# Editing a helical minibinder against HypC

The target is the bacterial hydrogenase assembly protein HypC: MCLAVPMTITNIEGRRAVAEARGVVTSVDISLMPDVKKGDRVIVHAGFIIEKLDEEAAREIDKVWDQFLEQLEKEESV

The starting design is a minibinder of 94 residues: HHMMRAFRIFRNVMRNYYRSYGYPAVEEAGDETLDKIEEAIEQGEEAIEALAEEVDEKVQEAKAAAPQSPEARLLYIVFTLMRLFLWMLLDMAQ

Computed backbone of the complex, before any changes:
Amino acid sequence: MCLAVPMTITNIEGRRAVAEARGVVTSVDISLMPDVKKGDRVIVHAGFIIEKLDEEAAREIDKVWDQFLEQLEKEESV
Amino acid sequence: HHMMRAFRIFRNVMRNYYRSYGYPAVEEAGDETLDKIEEAIEQGEEAIEALAEEVDEKVQEAKAAAPQSPEARLLYIVFTLMRLFLWMLLDMAQ
């Protein structure tokens, strides 16, 4: 789990941010969205923040995406 | 293949989600996009890339309309999820 997933910004460190989702913590480039703040919900693709989500949309997207990933993990043995 | 197994799971989850709201236009758009994803998987990576760009345009259109319409807001969420899935498929192709 690393690319193209919804994440939460937990810290800002210069031109990079720390983003977290589902226990995965990663450093991402903020150059495409330099106005992000701690607590923002974002979509990360290819190591970059590419979109900032409002909280309600982020919650709905997380819910559905998590349901999908849980089912996928059960099924990927084949 | 792995993409098609992932797609069948994704389709089921997505249809359960957006059909629960009862907007016929959203159901039609969601079903149409899911059909296109299936076709793109059968055609290959270039088709998946092209569809991802098409869906991105739909995300932007729905995002712009969302403040005025609950249907457009739901479409924004639905198309955003479709875009995430397509990007995941492209990562799998790497």

The site combines a target helix bearing Ile61, Val64, Trp65 and Phe68, a neighboring surface around Ala4, Ile43 and Ile50, and an acidic stretch of Glu51, Asp54, Glu56 and Glu60. The binder meets it mainly with helices 1 and 4.

All structures and effects on binding are computed, not measured, and each outcome reflects how a structure prediction rates the interface. Each candidate carries three binder edits and is compared with the working design, the best so far.

## Arginine 83 to tyrosine, leucine 84 to phenylalanine, aspartate 91 to glutamate

The calculation disfavors this candidate. On helix 4, Phe84 reaches more of the target, adding Val5, Ile43 and Ile61, but Tyr83 gives up the salt bridge to target Glu51. Glu91 only grazes the target's N-terminus. The extra packing may not repay the lost charge pair.

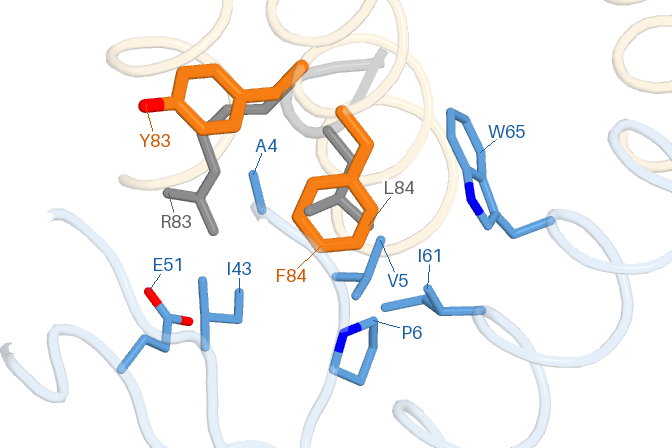
Leucine 84 to phenylalanine and arginine 83 to tyrosine (old side chains gray, new orange) beside target Ala4, Glu51 and Trp65 (blue). Dashes in these pictures mark polar contacts in a single prediction; the description keeps to bonds found in a majority of the models.

## Lysine 63 to glycine, arginine 73 to tyrosine, tryptophan 87 to lysine

Predicted affinity falls. Binder positions 63 and 73 lose their salt bridges to target Glu51, Asp54 and Glu56, although Tyr73 hydrogen bonds to Asp54. Lys87 lacks tryptophan's contact with target His45, and glycine may also destabilize helix 3.

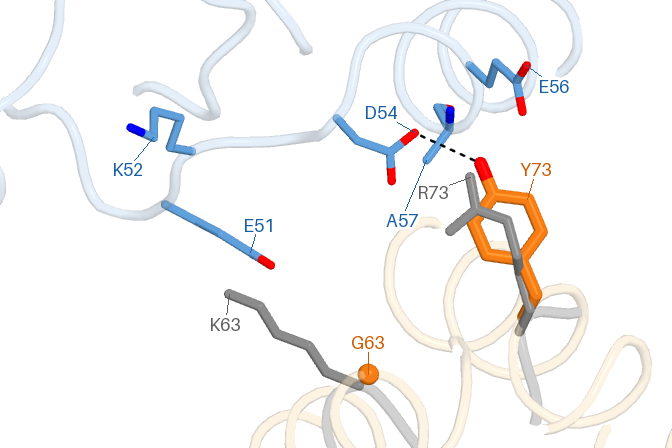
Arginine 73 to tyrosine and lysine 63 to glycine, with target Glu51, Asp54 and Glu56.

## Valine 13 to methionine, tyrosine 76 to glutamate, leucine 84 to methionine

Predicted affinity is essentially unchanged, and the starting design stays. Met13 settles against target Gln67 and Phe68, while Met84 largely preserves leucine's packing. Glu76 loses the hydrogen bond to target Glu51, but binder Gln60 supplies one, so gains and losses may cancel.

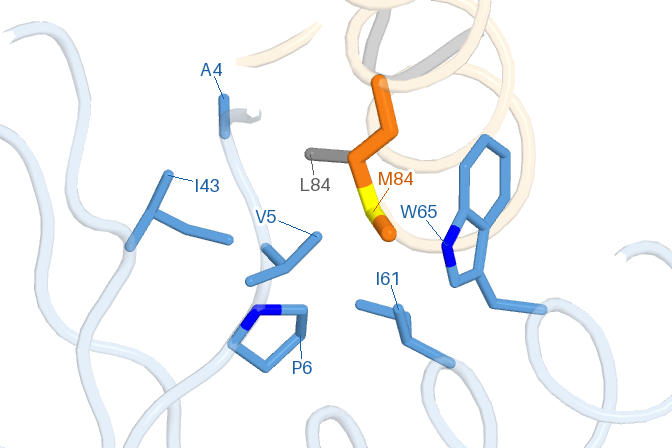
Leucine 84 to methionine, with target Val5, Pro6, Ile61 and Trp65.

## Leucine 81 to arginine, leucine 84 to glutamate, phenylalanine 85 to tyrosine

These edits are computed to be strongly unfavorable. Arg81 lies against target Ile61, Val64 and Trp65, and Glu84 against Ala4 and Ile43, probably burying charges on nonpolar surface. Positions 84 and 85 both lose contact with target Trp65.

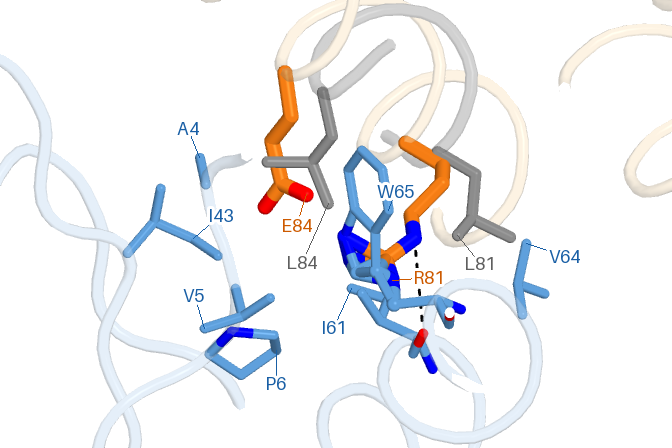
Leucine 81 to arginine and leucine 84 to glutamate, with target Ala4, Ile61 and Trp65.

## Phenylalanine 10 to leucine, lysine 63 to isoleucine, arginine 83 to alanine

The candidate underperforms in silico. Target Glu51 loses both salt bridges and its hydrogen bond from binder Tyr76, plausibly leaving its charge poorly satisfied. On helix 1, the smaller Leu10 keeps target Phe68 but no longer reaches Trp65.

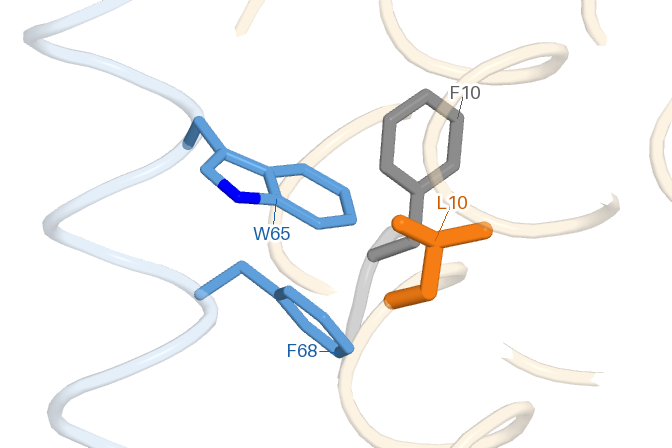
Phenylalanine 10 to leucine, with target Trp65 and Phe68.

## Lysine 58 to leucine, arginine 73 to histidine, leucine 84 to glutamine

Predicted affinity rises, and all three edits enter the working design. His73 replaces arginine's salt bridges with a hydrogen bond to target Asp54 and packing against Asp54, Glu56 and Ala57. Gln84 keeps target Ala4 and Trp65, while position 58 remains outside the interface. Binder Gln60 gains a hydrogen bond to target Glu51, although binder Asp56 brings a like charge close. A better fit may contribute, but no single edit can be credited.

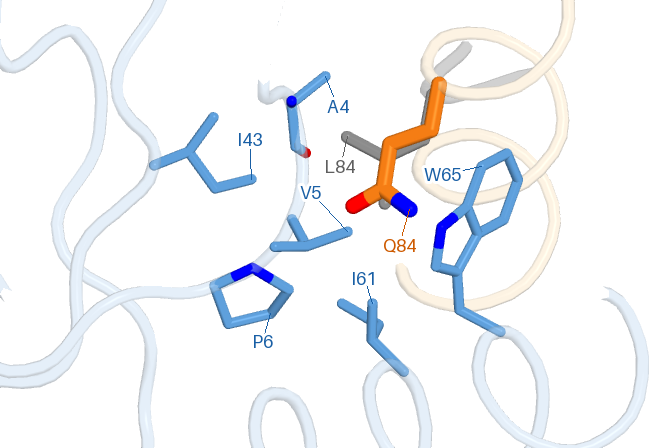
Leucine 84 to glutamine, with target Ala4, Pro6 and Trp65.

## Valine 13 to threonine, arginine 83 to aspartate, glutamine 84 to lysine

Against the new working design, this set is computed to be unfavorable. Asp83 cannot pair with target Glu51, which also loses its bond to binder Gln60. Lys84 puts a charge beside nonpolar target Ile61 and Trp65. Thr13's contact with target Phe68 apparently does not compensate.

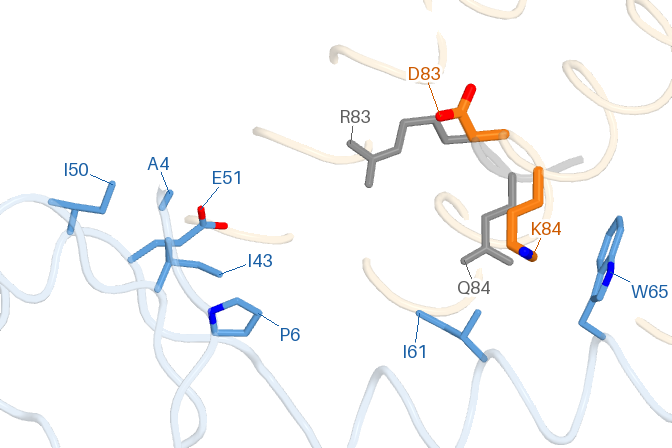
Glutamine 84 to lysine and arginine 83 to aspartate, with target Glu51, Ile61 and Trp65.

## Tyrosine 21 to lysine, histidine 73 to arginine, tyrosine 76 to tryptophan

The calculation finds little difference, and the edits are not retained. Lys21 and Arg73 turn hydrogen bonds into salt bridges, the former with target Glu60 and the latter with Asp54 and Glu56. Trp76 reproduces tyrosine's contacts. The new charge pairs may offer little over the neutral contacts they replace.

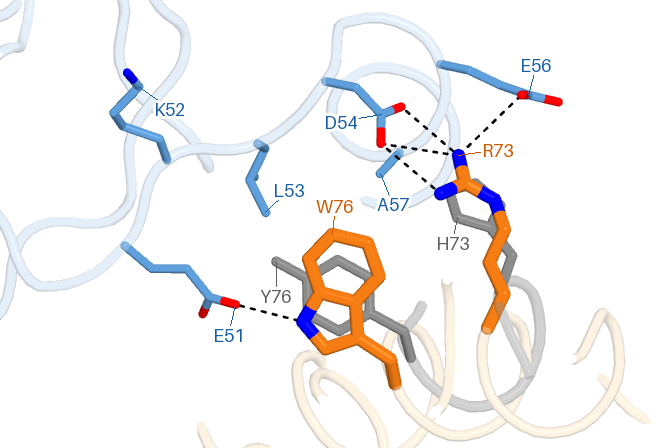
Tyrosine 76 to tryptophan and histidine 73 to arginine, with target Glu51, Leu53, Asp54 and Glu56.

## Leucine 81 to asparagine, glutamine 84 to valine, methionine 88 to tryptophan

This combination is disfavored by the calculation. Val84 adds target Val5, Trp88 adds Leu72, and Asn81 hydrogen bonds to Trp65, so the new contacts do not readily explain the result. Possible costs are a polar amide beside target Ile61 and Val64, and the separation of binder Phe10 from target Trp65.

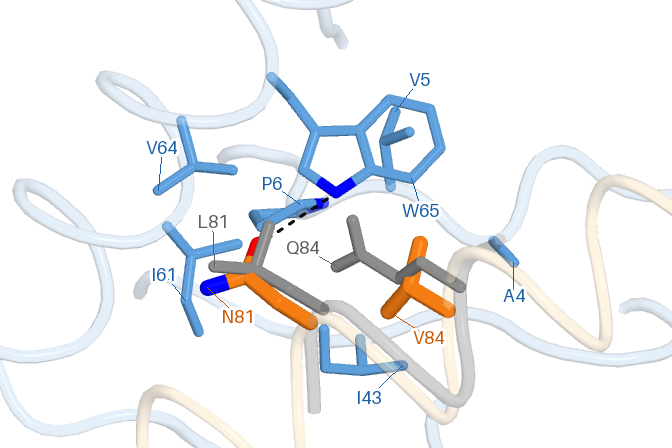
Glutamine 84 to valine and leucine 81 to asparagine, with target Val5, Ile61 and Trp65.

## Tyrosine 17 to arginine, leucine 81 to alanine, phenylalanine 85 to leucine

The candidate outperforms the working design in silico and replaces it. Arg17 forms a salt bridge with target Glu60 where tyrosine made a hydrogen bond, despite approaching target Lys63. The smaller Ala81 and Leu85 only brush the target, while binder Ala6 gains contact with target Phe68, and binder Phe10 and Val13 with target Val64. Less bulk on helix 4 may let helix 1 sit closer.

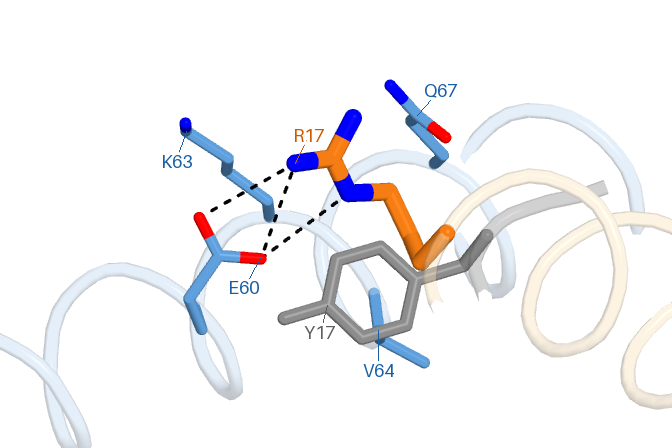
Tyrosine 17 to arginine, with target Glu60, Lys63 and Val64.

## Phenylalanine 10 to tyrosine, valine 13 to lysine, leucine 85 to alanine

Predicted affinity falls steeply. The binder cannot be placed reliably, so its new contacts are unknown. Phe10 and Val13 both cover target Val64 in the working design, and adding a hydroxyl and a charge there may disrupt nonpolar packing.

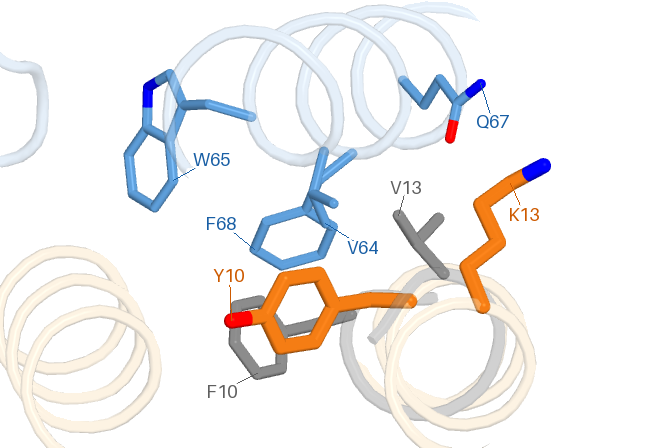
Phenylalanine 10 to tyrosine and valine 13 to lysine, with target Val64, Trp65 and Phe68.

## Tyrosine 21 to tryptophan, arginine 83 to glutamate, aspartate 91 to asparagine

The calculation strongly disfavors these edits. Trp21 still touches target Glu60 but loses the hydrogen bond, and Glu83 removes the salt bridge to target Glu51. Asn91 scarcely reaches target Cys2. Losing partners for two target carboxylates is the likely cost.

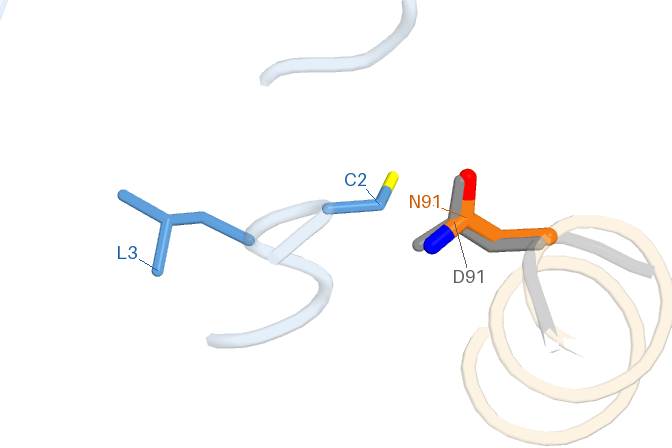
Aspartate 91 to asparagine, with target Cys2 and Leu3.

## Valine 13 to leucine, arginine 17 to tyrosine, isoleucine 77 to valine

In silico, this candidate underperforms. Target Glu60 exchanges its salt bridge for a hydrogen bond and loses packing from binder positions 21 and 77. Leu13 shifts from target Val64 to Phe68, and binder Phe10 also leaves Val64, suggesting a looser fit along helix 1.

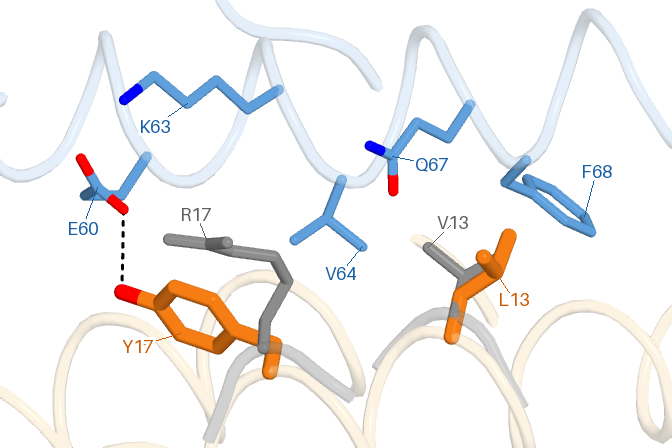
Arginine 17 to tyrosine and valine 13 to leucine, with target Glu60, Val64 and Phe68.

## Isoleucine 9 to threonine, histidine 73 to threonine, arginine 83 to asparagine

The set is computed to be highly unfavorable, and no dependable binding geometry emerges. In the working design, Ile9 lies against target Phe68, Gln71, Leu72 and Glu75, while His73 and Arg83 engage target Asp54 and Glu51. The edits may weaken all three anchors at once.

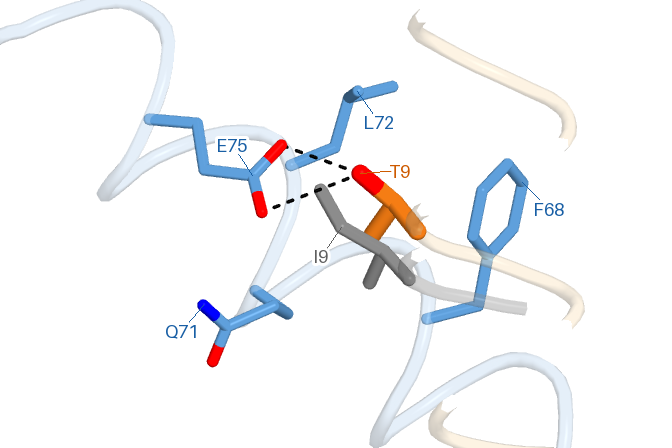
Isoleucine 9 to threonine, with target Phe68, Gln71, Leu72 and Glu75.

## Lysine 63 to glutamine, glutamine 84 to leucine, tryptophan 87 to tyrosine

Predicted affinity drops. In the current working design, Gln84 hydrogen bonds to the backbone of target Ala4. Leucine adds contact with target Pro6 but cannot make that bond, which may explain the loss. Tyr87 keeps target His45 and Ile50 with a smaller ring, and binder position 63 remains peripheral.

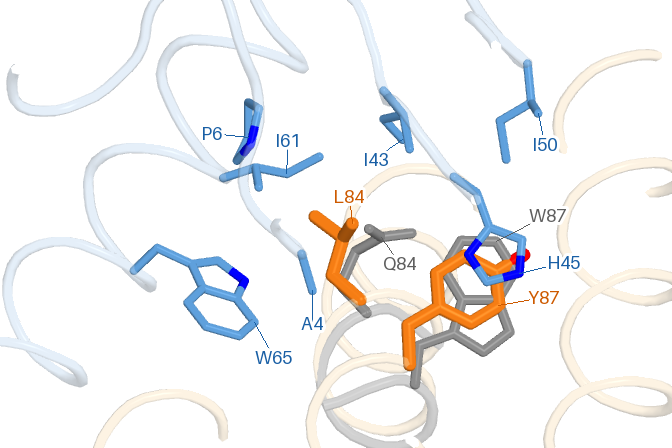
Glutamine 84 to leucine and tryptophan 87 to tyrosine, with target Ala4, His45 and Ile50.

## Arginine 17 to tyrosine, histidine 73 to arginine, leucine 85 to phenylalanine

Restoring these starting residues is disfavored by the calculation. Arg73 regains its salt bridges and Phe85 its packing against target Trp65 and Phe68, but position 17 loses the bridge to target Glu60. Binder Ala6, Phe10 and Tyr21 also lose packing, consistent with helix 1 being displaced.

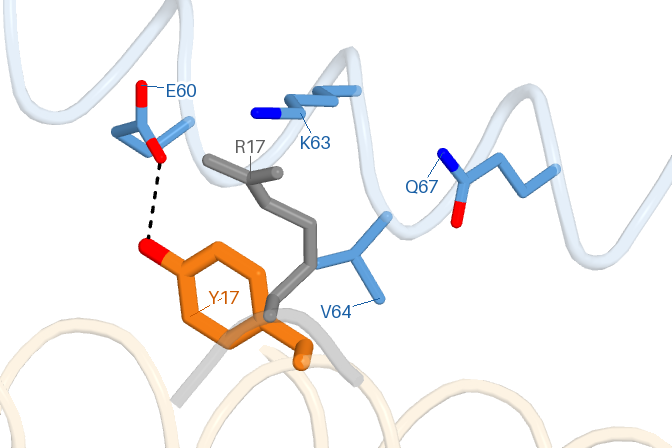
Arginine 17 to tyrosine, with target Glu60, Lys63 and Val64.

## Valine 13 to lysine, isoleucine 77 to tryptophan, glutamine 84 to serine

This candidate underperforms by a wide margin in silico. Lys13 loses target Val64, and Ser84 keeps the backbone bond to target Ala4 but loses Ile43. Trp77 extends onto target Ile61 and Val64. Its bulk may crowd the interface, or the charge at position 13 may outweigh the added packing.

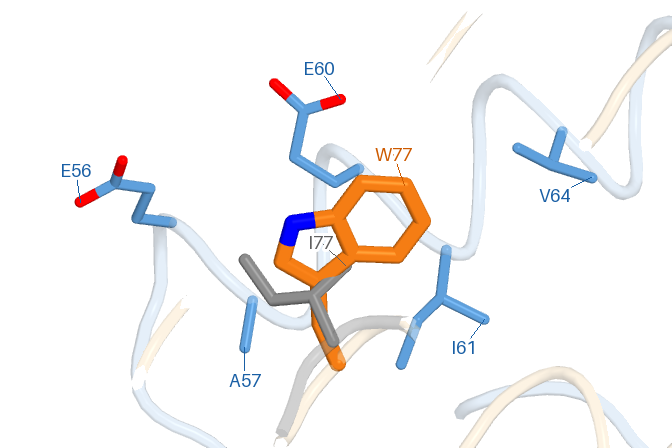
Isoleucine 77 to tryptophan, with target Ala57, Glu60, Ile61 and Val64.

## Methionine 14 to tryptophan, valine 59 to histidine, threonine 80 to arginine

Predicted affinity falls sharply. The contacts do not explain this well: target Glu51 gains a hydrogen bond from His59 and a salt bridge from Arg80, while Trp14 keeps target Val64. Arg80 may be costly to bury against target Ile43 and Ile61, and binder Gln84 loses its contact with Ile43.

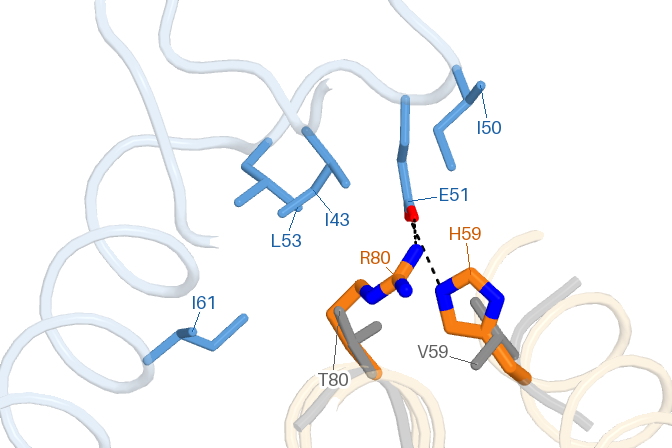
Threonine 80 to arginine and valine 59 to histidine, with target Ile43, Glu51 and Ile61.

## The final design and what HypC asks of a binder

The best design combines lysine 58 to leucine, arginine 73 to histidine and leucine 84 to glutamine with tyrosine 17 to arginine, leucine 81 to alanine and phenylalanine 85 to leucine. It far outperforms the start in silico, and its interface is predicted with confidence.

Its sequence is: HHMMRAFRIFRNVMRNRYRSYGYPAVEEAGDETLDKIEEAIEQGEEAIEALAEEVDELVQEAKAAAPQSPEAHLLYIVFTAMRQLLWMLLDMAQ

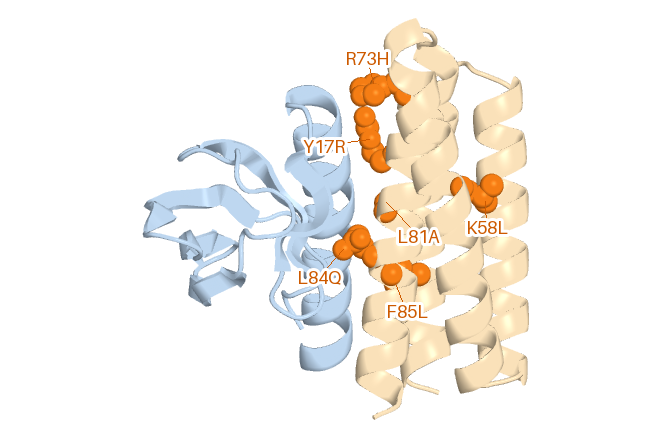
The final complex, with the target pale blue, the binder pale orange and side chains that differ from the start as orange spheres.

Because edits come in groups, preferences at single positions remain inferences. The predictions favor nonpolar binder residues Ile9, Phe10, Val13 and Met88 over the target helix from Val64 to Leu72, together with reduced bulk at binder positions 81 and 85. Binder Ile77, Thr80 and Trp87 extend this packing to target Ala57, Ile61 and Ile50, respectively. Glutamine appears to suit position 84 by combining packing with a hydrogen bond to the target backbone.

Along the acidic stretch, the predictions favor binder Arg83 against target Glu51, and binder Arg17 and Tyr21 against target Glu60, while histidine suffices at position 73 opposite target Asp54. They disfavor every candidate that replaces Arg83 or puts a charge at binder position 13, 80, 81 or 84, even when new contacts form.